The target is an RNA helicase from Bilateria, possibly a single domain of it.

Target sequence: MIGIAFTGSGKTLVFTLPIIMFCLEQEVKMPFIRNEGPYGLIICPSRELAKQTHDIILHFVKHLKMAGNPEIRSCLAIGGVAVSECMEVVQRGVHIMVATPGRLMDMLDKKMVRLNVCRYLCMDEADRMIDMGFEEDVRTIFSYFAGQRQTLLFSATMPRKIQNFARYADFKTNNIKQT

Starting minibinder sequence: AYLPVINSNDDDDDDDRDRRFRVYPIPDDATDEELLELAIEIMRLAGRTFGIDPDPFIRQVRS

The predicted pose of the binder on its target:
């Protein structure tokens, strides 16, 4: 299920609420603390959108914790921010990562983060990411997933190019060949 | 605006052709309540995929 959304904080809730639900359930079921994660990944085409999305997540998980839910940790992986800050969270065990494609691909290539437990992927403004030339980066990121996941792509348009990209993401999501 | 959804669960349908992704149109003027209902739909689908009861979380969100 992938919706179309124009913009606004309400649209962001459409994909952040399911991710937060997964992370709360995972935290209850598993031992806390491992150098593991993220369980949910959100990819944005710009640092500004990534920051806005991360701020909304921080606000919401803070209120959930005040209401008695377990702590949910998140980090922001974007260019222009010291990677060490994100790595501190990753080393404690990170539930949600919000990232831009270039920084994330660099971190994956350098083995600073793994997607082996990531069960949820959202790409916001997917048509913009493709138009900005991030298609190859995103395809490379897909190769780092190891298991089944739910994938959401938000897009303002649905031309054949975006449809083809969504079908490629579907293929990689269902089964990753080792050849 | 469109939201293609790709569900990688291994539910088998009678159609063994595999799962189709689903596209949810979101009007530019969608209200906050309409967006919340879409989020709830996505949470319910995720719950079926991962074996999670979404209702306790949905109740927290609505309160």
């Amino acid at each position: 299920m992938i919706g179309i959304a124009f913009t606004g904080s309400g649209k962001t809730l459409v994909f952040t609420l399911p991710i937060i639900m997964f992370c709360l359930e995972q935290e209850v079921k598993m031992p806390f603390i491992r150098n593991e994660g993220p369980y949910g990944l959100i990819i944005c085409p710009s640092r500004e959108l990534a920051k806005q999305t991360h701020d909304i997540i921080l606000h919401f998980v803070k209120h959930l914790k005040m209401a008695g839910n377990p702590e949910i940790r998140s980090c922001l992986a974007i260019g222009g921010v010291a990677v060490s800050e994100c790595m501190e969270v990753v080393q404690r065990g990170v539930h949600i990562m919000v990232a831009t494609p270039g920084r994330l691909m660099d971190m994956l290539d350098k083995k600073m983060v793994r997607l082996n437990v990531c069960r949820y992927l959202c790409m916001d403004e997917a048509d913009r990411m493709i138009d900005m030339g991030f298609e190859e980066d995103v395809r490379t990121i897909f190769s780092y997933f190891a298991g089944q996941r739910q994938t959401l792509l938000f897009s303002a348009t649905m031309p054949r190019k975006i449809q083809n990209f969504a079908r490629y993401a579907d293929f990689k999501t269902n089964n990753i060949k080792q050849t | 605006a469109y939201l293609p959804v790709i569900n990688s669960n291994d539910d088998d349908d009678d159609d063994d052709r595999d799962r189709r992704f689903r596209v949810y149109p979101i009007p530019d003027d969608a209200t906050d309540e309409e967006l919340l209902e879409l989020a709830i739909e996505i949470m319910r689908l995720a719950g079926r995929t991962f074996g999670i009861d979404p209702d306790p979380f949905i109740r927290q969100v609505r309160s």

All structures and binding outcomes here are computed predictions, and none has been measured.

## Step 1: Leucine 45

The binder's Leu45 grazes the target's Gln150. Does mutating leucine 45 to isoleucine compromise predicted binding? No, it matches the starting design, which remains the baseline. The pose shifts, but isoleucine only grazes Gln150 too, so this looks like a peripheral position.

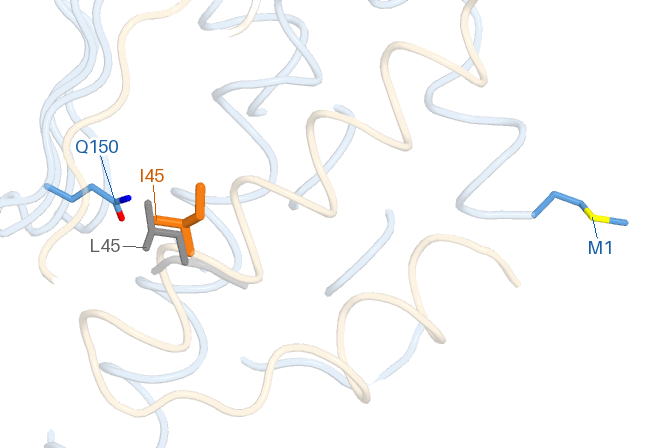
Leucine 45 (gray) to isoleucine (orange), with the target's Met1 and Gln150 in blue. In every panel, a dashed line is a polar contact in that particular model; the discussion ignores those that don't recur across predictions.

## Step 2: Phenylalanine 50

The binder's Phe50 nestles against the target's Phe22, Arg119, Arg149 and Gln150. Is phenylalanine 50 to methionine a predicted upgrade or downgrade? A downgrade, so it is dropped. Methionine keeps only Phe22 and Arg119. A broad, flat ring probably covers this patch better than a slender, flexible chain.

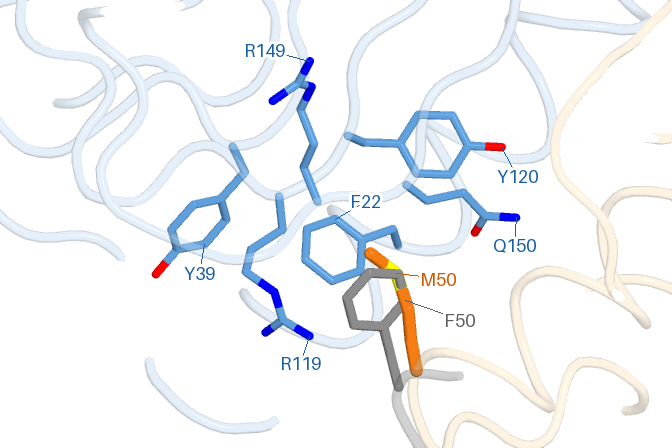
Phenylalanine 50 to methionine, with the target's Phe22, Arg119, Arg149 and Gln150.

## Step 3: Proline 25

The binder's Pro25 has no lasting contact with the target. How does proline 25 to leucine affect modelled affinity? It is roughly neutral and is not kept. Leucine reaches the target's Ser155, Ala156 and Thr157, but the pose shifts and contacts with Thr151, Arg167 and Met21 disappear. Gains and losses may cancel.

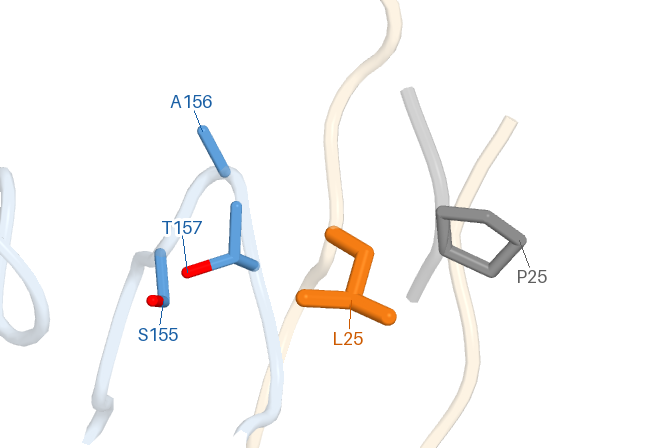
Proline 25 to leucine, with the old binder laid onto the new pose beside the target's Ser155, Ala156 and Thr157.

## Step 4: Alanine 1

The binder's Ala1 brushes the target's Ser155 and Ala156. Does alanine 1 to glycine hurt predicted binding? Yes, and the baseline stands. Glycine brushes only Ala156, the pose moves, and the binder's Ile6 stops packing against the target's Thr151. Such light contacts explain little, though glycine's flexibility may loosen the binder's first strand.

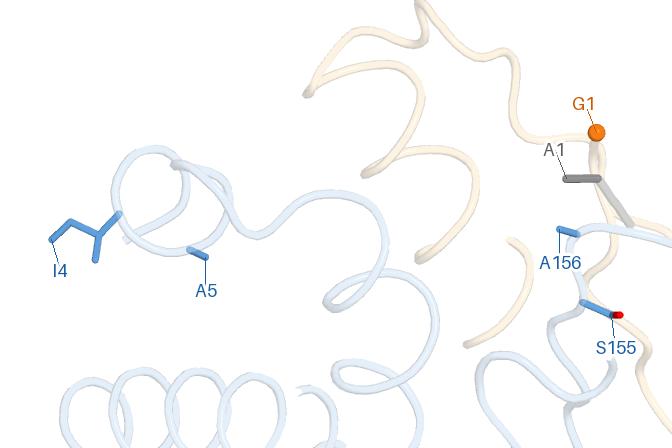
Alanine 1 to glycine, near the target's Ser155 and Ala156.

## Step 5: Proline 4

In that same strand, Pro4 makes a backbone hydrogen bond with the target's Leu153 and rests against Leu153 and Met158. Is proline 4 to phenylalanine an upgrade or a downgrade for computed binding? An upgrade, and it becomes the baseline.

Phenylalanine preserves those contacts and extends to the target's Ile162. The pose shifts, and the binder's Val5, Asn7 and Ser8 pick up contacts as well. The larger ring likely fills this hydrophobic patch better, and removing proline may let the backbone form a more regular strand.

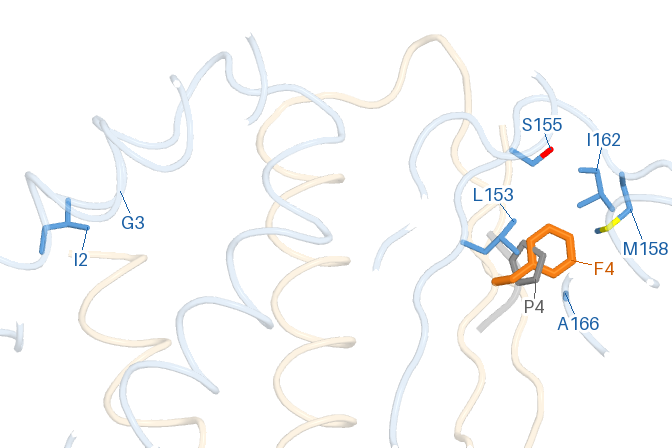
Proline 4 to phenylalanine, among the target's Leu153, Met158, Ile162 and Ala166.

## Step 6: Aspartate 12

The binder's Asp12 sits in a loop, without a stable target contact. Does aspartate 12 to histidine raise or lower expected affinity? Neither, so aspartate stays. Histidine finds no partner either, which probably explains the indifference.

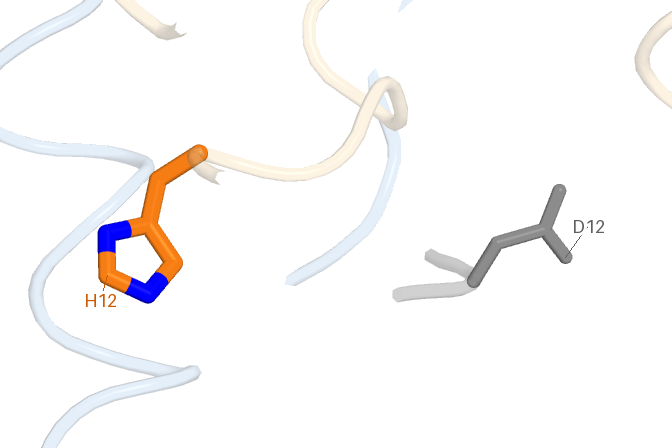
Aspartate 12 to histidine, with the old binder laid onto the new pose and no target residue close enough to draw.

## Step 7: Positions 36, 57 and 61

In the binder's helices, Leu36 touches the target's Leu13, while Phe57 lies against Leu17, Ile20, Met21, Leu24 and Leu64. The binder's Val61 meets the target's Phe6 and Leu17 and makes a backbone hydrogen bond with Gly3. Do leucine 36 to methionine, phenylalanine 57 to valine and valine 61 to serine together compromise predicted binding? Yes, and all are discarded.

Methionine moves to the target's Leu17, valine meets Met21, Phe22 and Glu25, and serine makes only glancing contacts. Smaller side chains plausibly leave this hydrophobic surface underfilled, but no single mutation can be blamed.

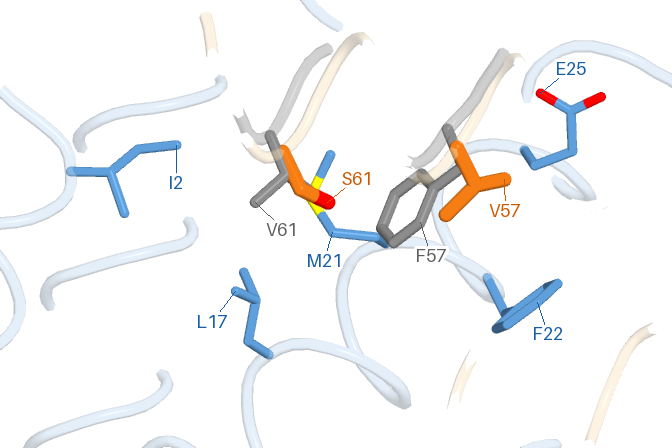
Phenylalanine 57 to valine and valine 61 to serine, with the old binder laid onto the new pose near the target's Leu17, Met21, Phe22 and Glu25.

## Step 8: Positions 3, 8 and 21

The binder's Leu3 touches the target's Leu152 and Phe154, its Ser8 hydrogen-bonds with Gln148 and Arg149, and its Phe21 rests on Ala166. Are leucine 3 to valine, serine 8 to alanine and phenylalanine 21 to isoleucine a predicted upgrade or downgrade? An upgrade, and all three join the baseline.

Valine keeps the target's Phe154, alanine merely skims Gln150, and isoleucine lies against Arg167 and Asp170. The contacts alone don't explain the gain. Valine and isoleucine are good strand formers and both sit in strands here, which may help, though the credit belongs to the set.

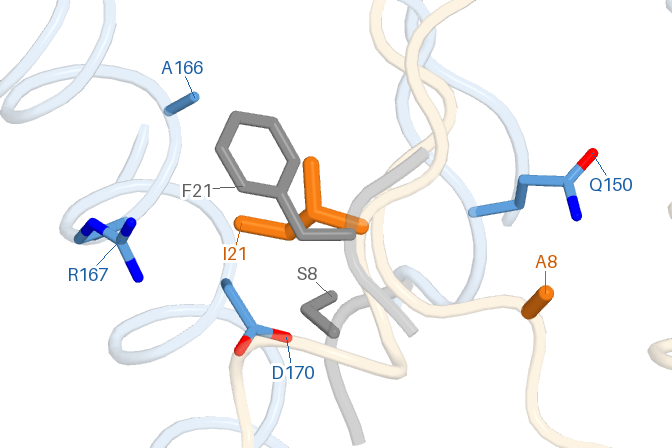
Serine 8 to alanine and phenylalanine 21 to isoleucine, with the old binder laid onto the new pose near the target's Gln150, Ala166, Arg167 and Asp170.

## Step 9: Positions 18, 38 and 39

The binder's Asp18 forms a salt bridge with the target's Arg167. Its Leu38 and Ala39 both touch the target's Val14, and Ala39 also meets Leu17. What do aspartate 18 to glutamate, leucine 38 to histidine and alanine 39 to leucine do to modelled affinity? They reduce it sharply and are dropped.

Glutamate and histidine make no lasting contacts. Leucine adds the target's Pro18, but the binder's Leu35 loses the target's Val14. Crowding at 39 or polarity at 38 may unseat the helix, though this step cannot separate the causes.

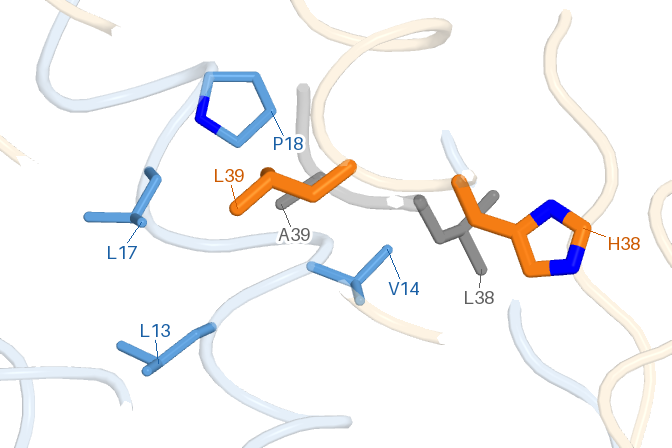
Alanine 39 to leucine and leucine 38 to histidine, facing the target's Leu13, Val14, Leu17 and Pro18.

## Step 10: Positions 20, 50 and 57

The binder's Arg20 grazes the target's Asp170, while its Phe50 and Phe57 cover the patches around the target's Phe22 and Met21. Do arginine 20 to alanine, phenylalanine 50 to glutamate and phenylalanine 57 to leucine compromise predicted binding? Yes, severely, so the baseline holds.

The pose shifts, and none of the replacements keeps steady contact. Losing both rings is the likeliest cause, consistent with steps 2 and 7, although only position 50 has been changed alone.

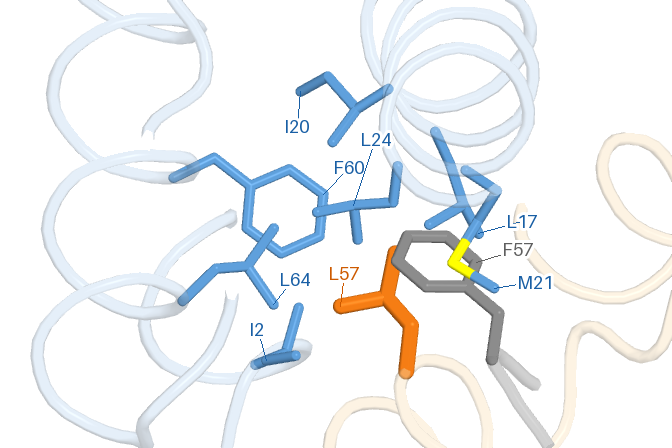
Phenylalanine 57 to leucine, with the target's Leu17, Ile20, Met21, Leu24 and Leu64.

## Step 11: Aspartate 32

The binder's Asp32 hydrogen-bonds to the backbone of the target's Gly8. Is aspartate 32 to asparagine an upgrade or a downgrade for expected binding? It is a sideways move and is not adopted. Asparagine only skims the target's Thr7 and Gly8, suggesting the hydrogen bond contributes little.

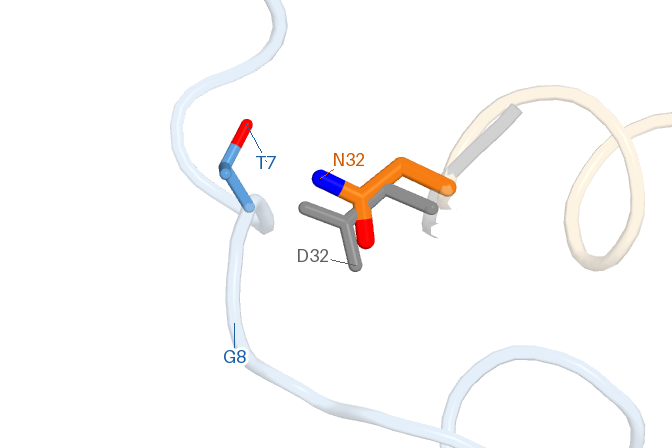
Aspartate 32 to asparagine, beside the target's Thr7 and Gly8.

## Step 12: Tyrosine 2

The binder's Tyr2 pairs its backbone with the target's Ser155 and leans on Thr157 and Met158. How does tyrosine 2 to tryptophan change computed affinity? Hardly at all, so tyrosine stays. Tryptophan loses Thr157 but keeps the pairing and Met158, which may be what matters.

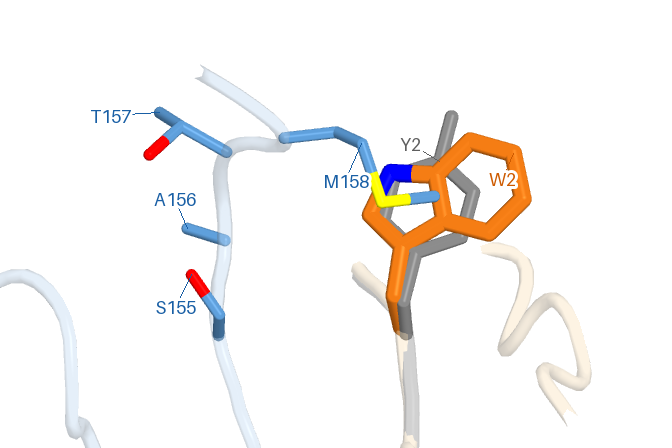
Tyrosine 2 to tryptophan, alongside the target's Ser155, Thr157 and Met158.

## Step 13: Arginine 20

The binder's Arg20 has only its faint contact with the target's Asp170. Does arginine 20 to phenylalanine weaken predicted binding? No, it matches the baseline and is set aside. The ring just brushes the target's Gln150. This apparent tolerance further implicates the lost phenylalanines in step 10.

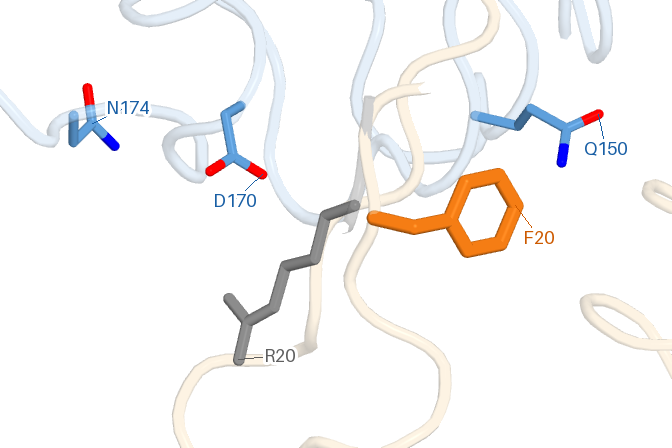
Arginine 20 to phenylalanine, near the target's Gln150 and Asp170.

## Step 14: Aspartate 18

The baseline still has the salt bridge from its Asp18 to the target's Arg167. Is aspartate 18 to tryptophan a predicted upgrade or downgrade? Neither, and aspartate remains. Tryptophan lies against Arg167, so either packing compensates or the bridge matters little. Losing the bridge alone seems unlikely to explain step 9.

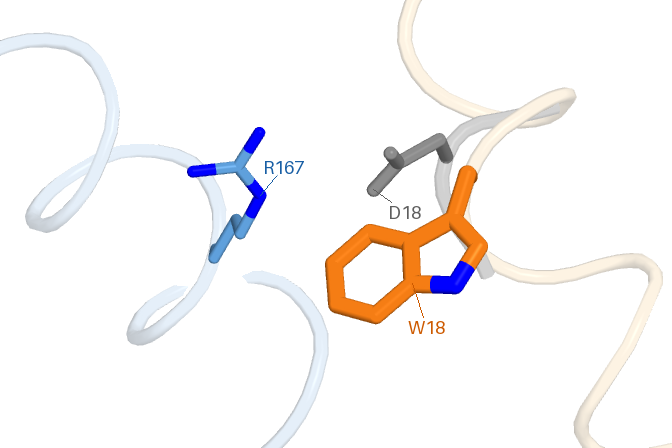
Aspartate 18 to tryptophan, next to the target's Arg167.

## Step 15: Leucine 38

The binder's Leu38 rests on the target's Val14. Does leucine 38 to methionine raise or lower modelled affinity? It stays about level, so leucine is retained. Methionine keeps the contact that histidine lacked in step 9, suggesting that either nonpolar chain will do.

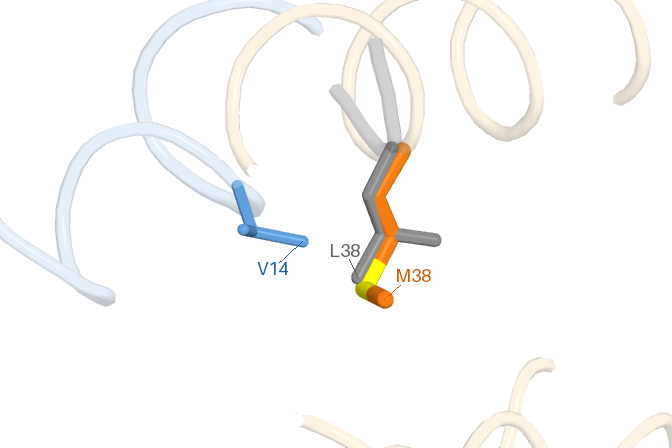
Leucine 38 to methionine, against the target's Val14.

## What the target wants

The best design comes from step 8 and carries leucine 3 to valine, proline 4 to phenylalanine, serine 8 to alanine and phenylalanine 21 to isoleucine. It is predicted to bind far better than the start, with a confidently modelled interface.

Final sequence: AYVFVINANDDDDDDDRDRRIRVYPIPDDATDEELLELAIEIMRLAGRTFGIDPDPFIRQVRS

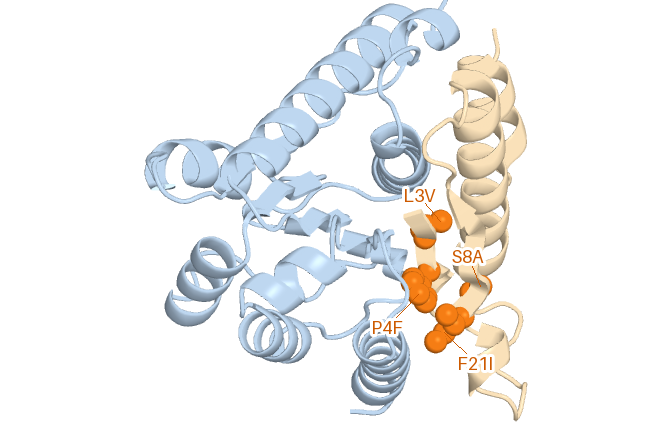
The final complex, with the target in pale blue, the binder in pale orange and the side chains that differ from the start as orange spheres.

The predictions favor a binder strand whose positions 2, 4 and 6 pair with the target's backbone at Ser155, Leu153 and Thr151. They favor an aromatic ring at 2, phenylalanine at 4 to reach the target's Met158 and Ile162, and, as a set, valine at 3, alanine at 8 and isoleucine at 21.

In the binder's helices, the predictions favor nonpolar side chains at 35, 38, 39, 42, 43 and 61, covering the target's surface from Val14 to Met21, with phenylalanines at 50 and 57. Positions 12, 18, 20, 25, 32 and 45 each tolerate a substitution without predicted gain.

The changes to avoid are glycine at 1 and giving up the ring at 50. Shrinking 57, enlarging 39 and placing polar residues at 38 or 61 also look risky, though that evidence comes only from combined mutations.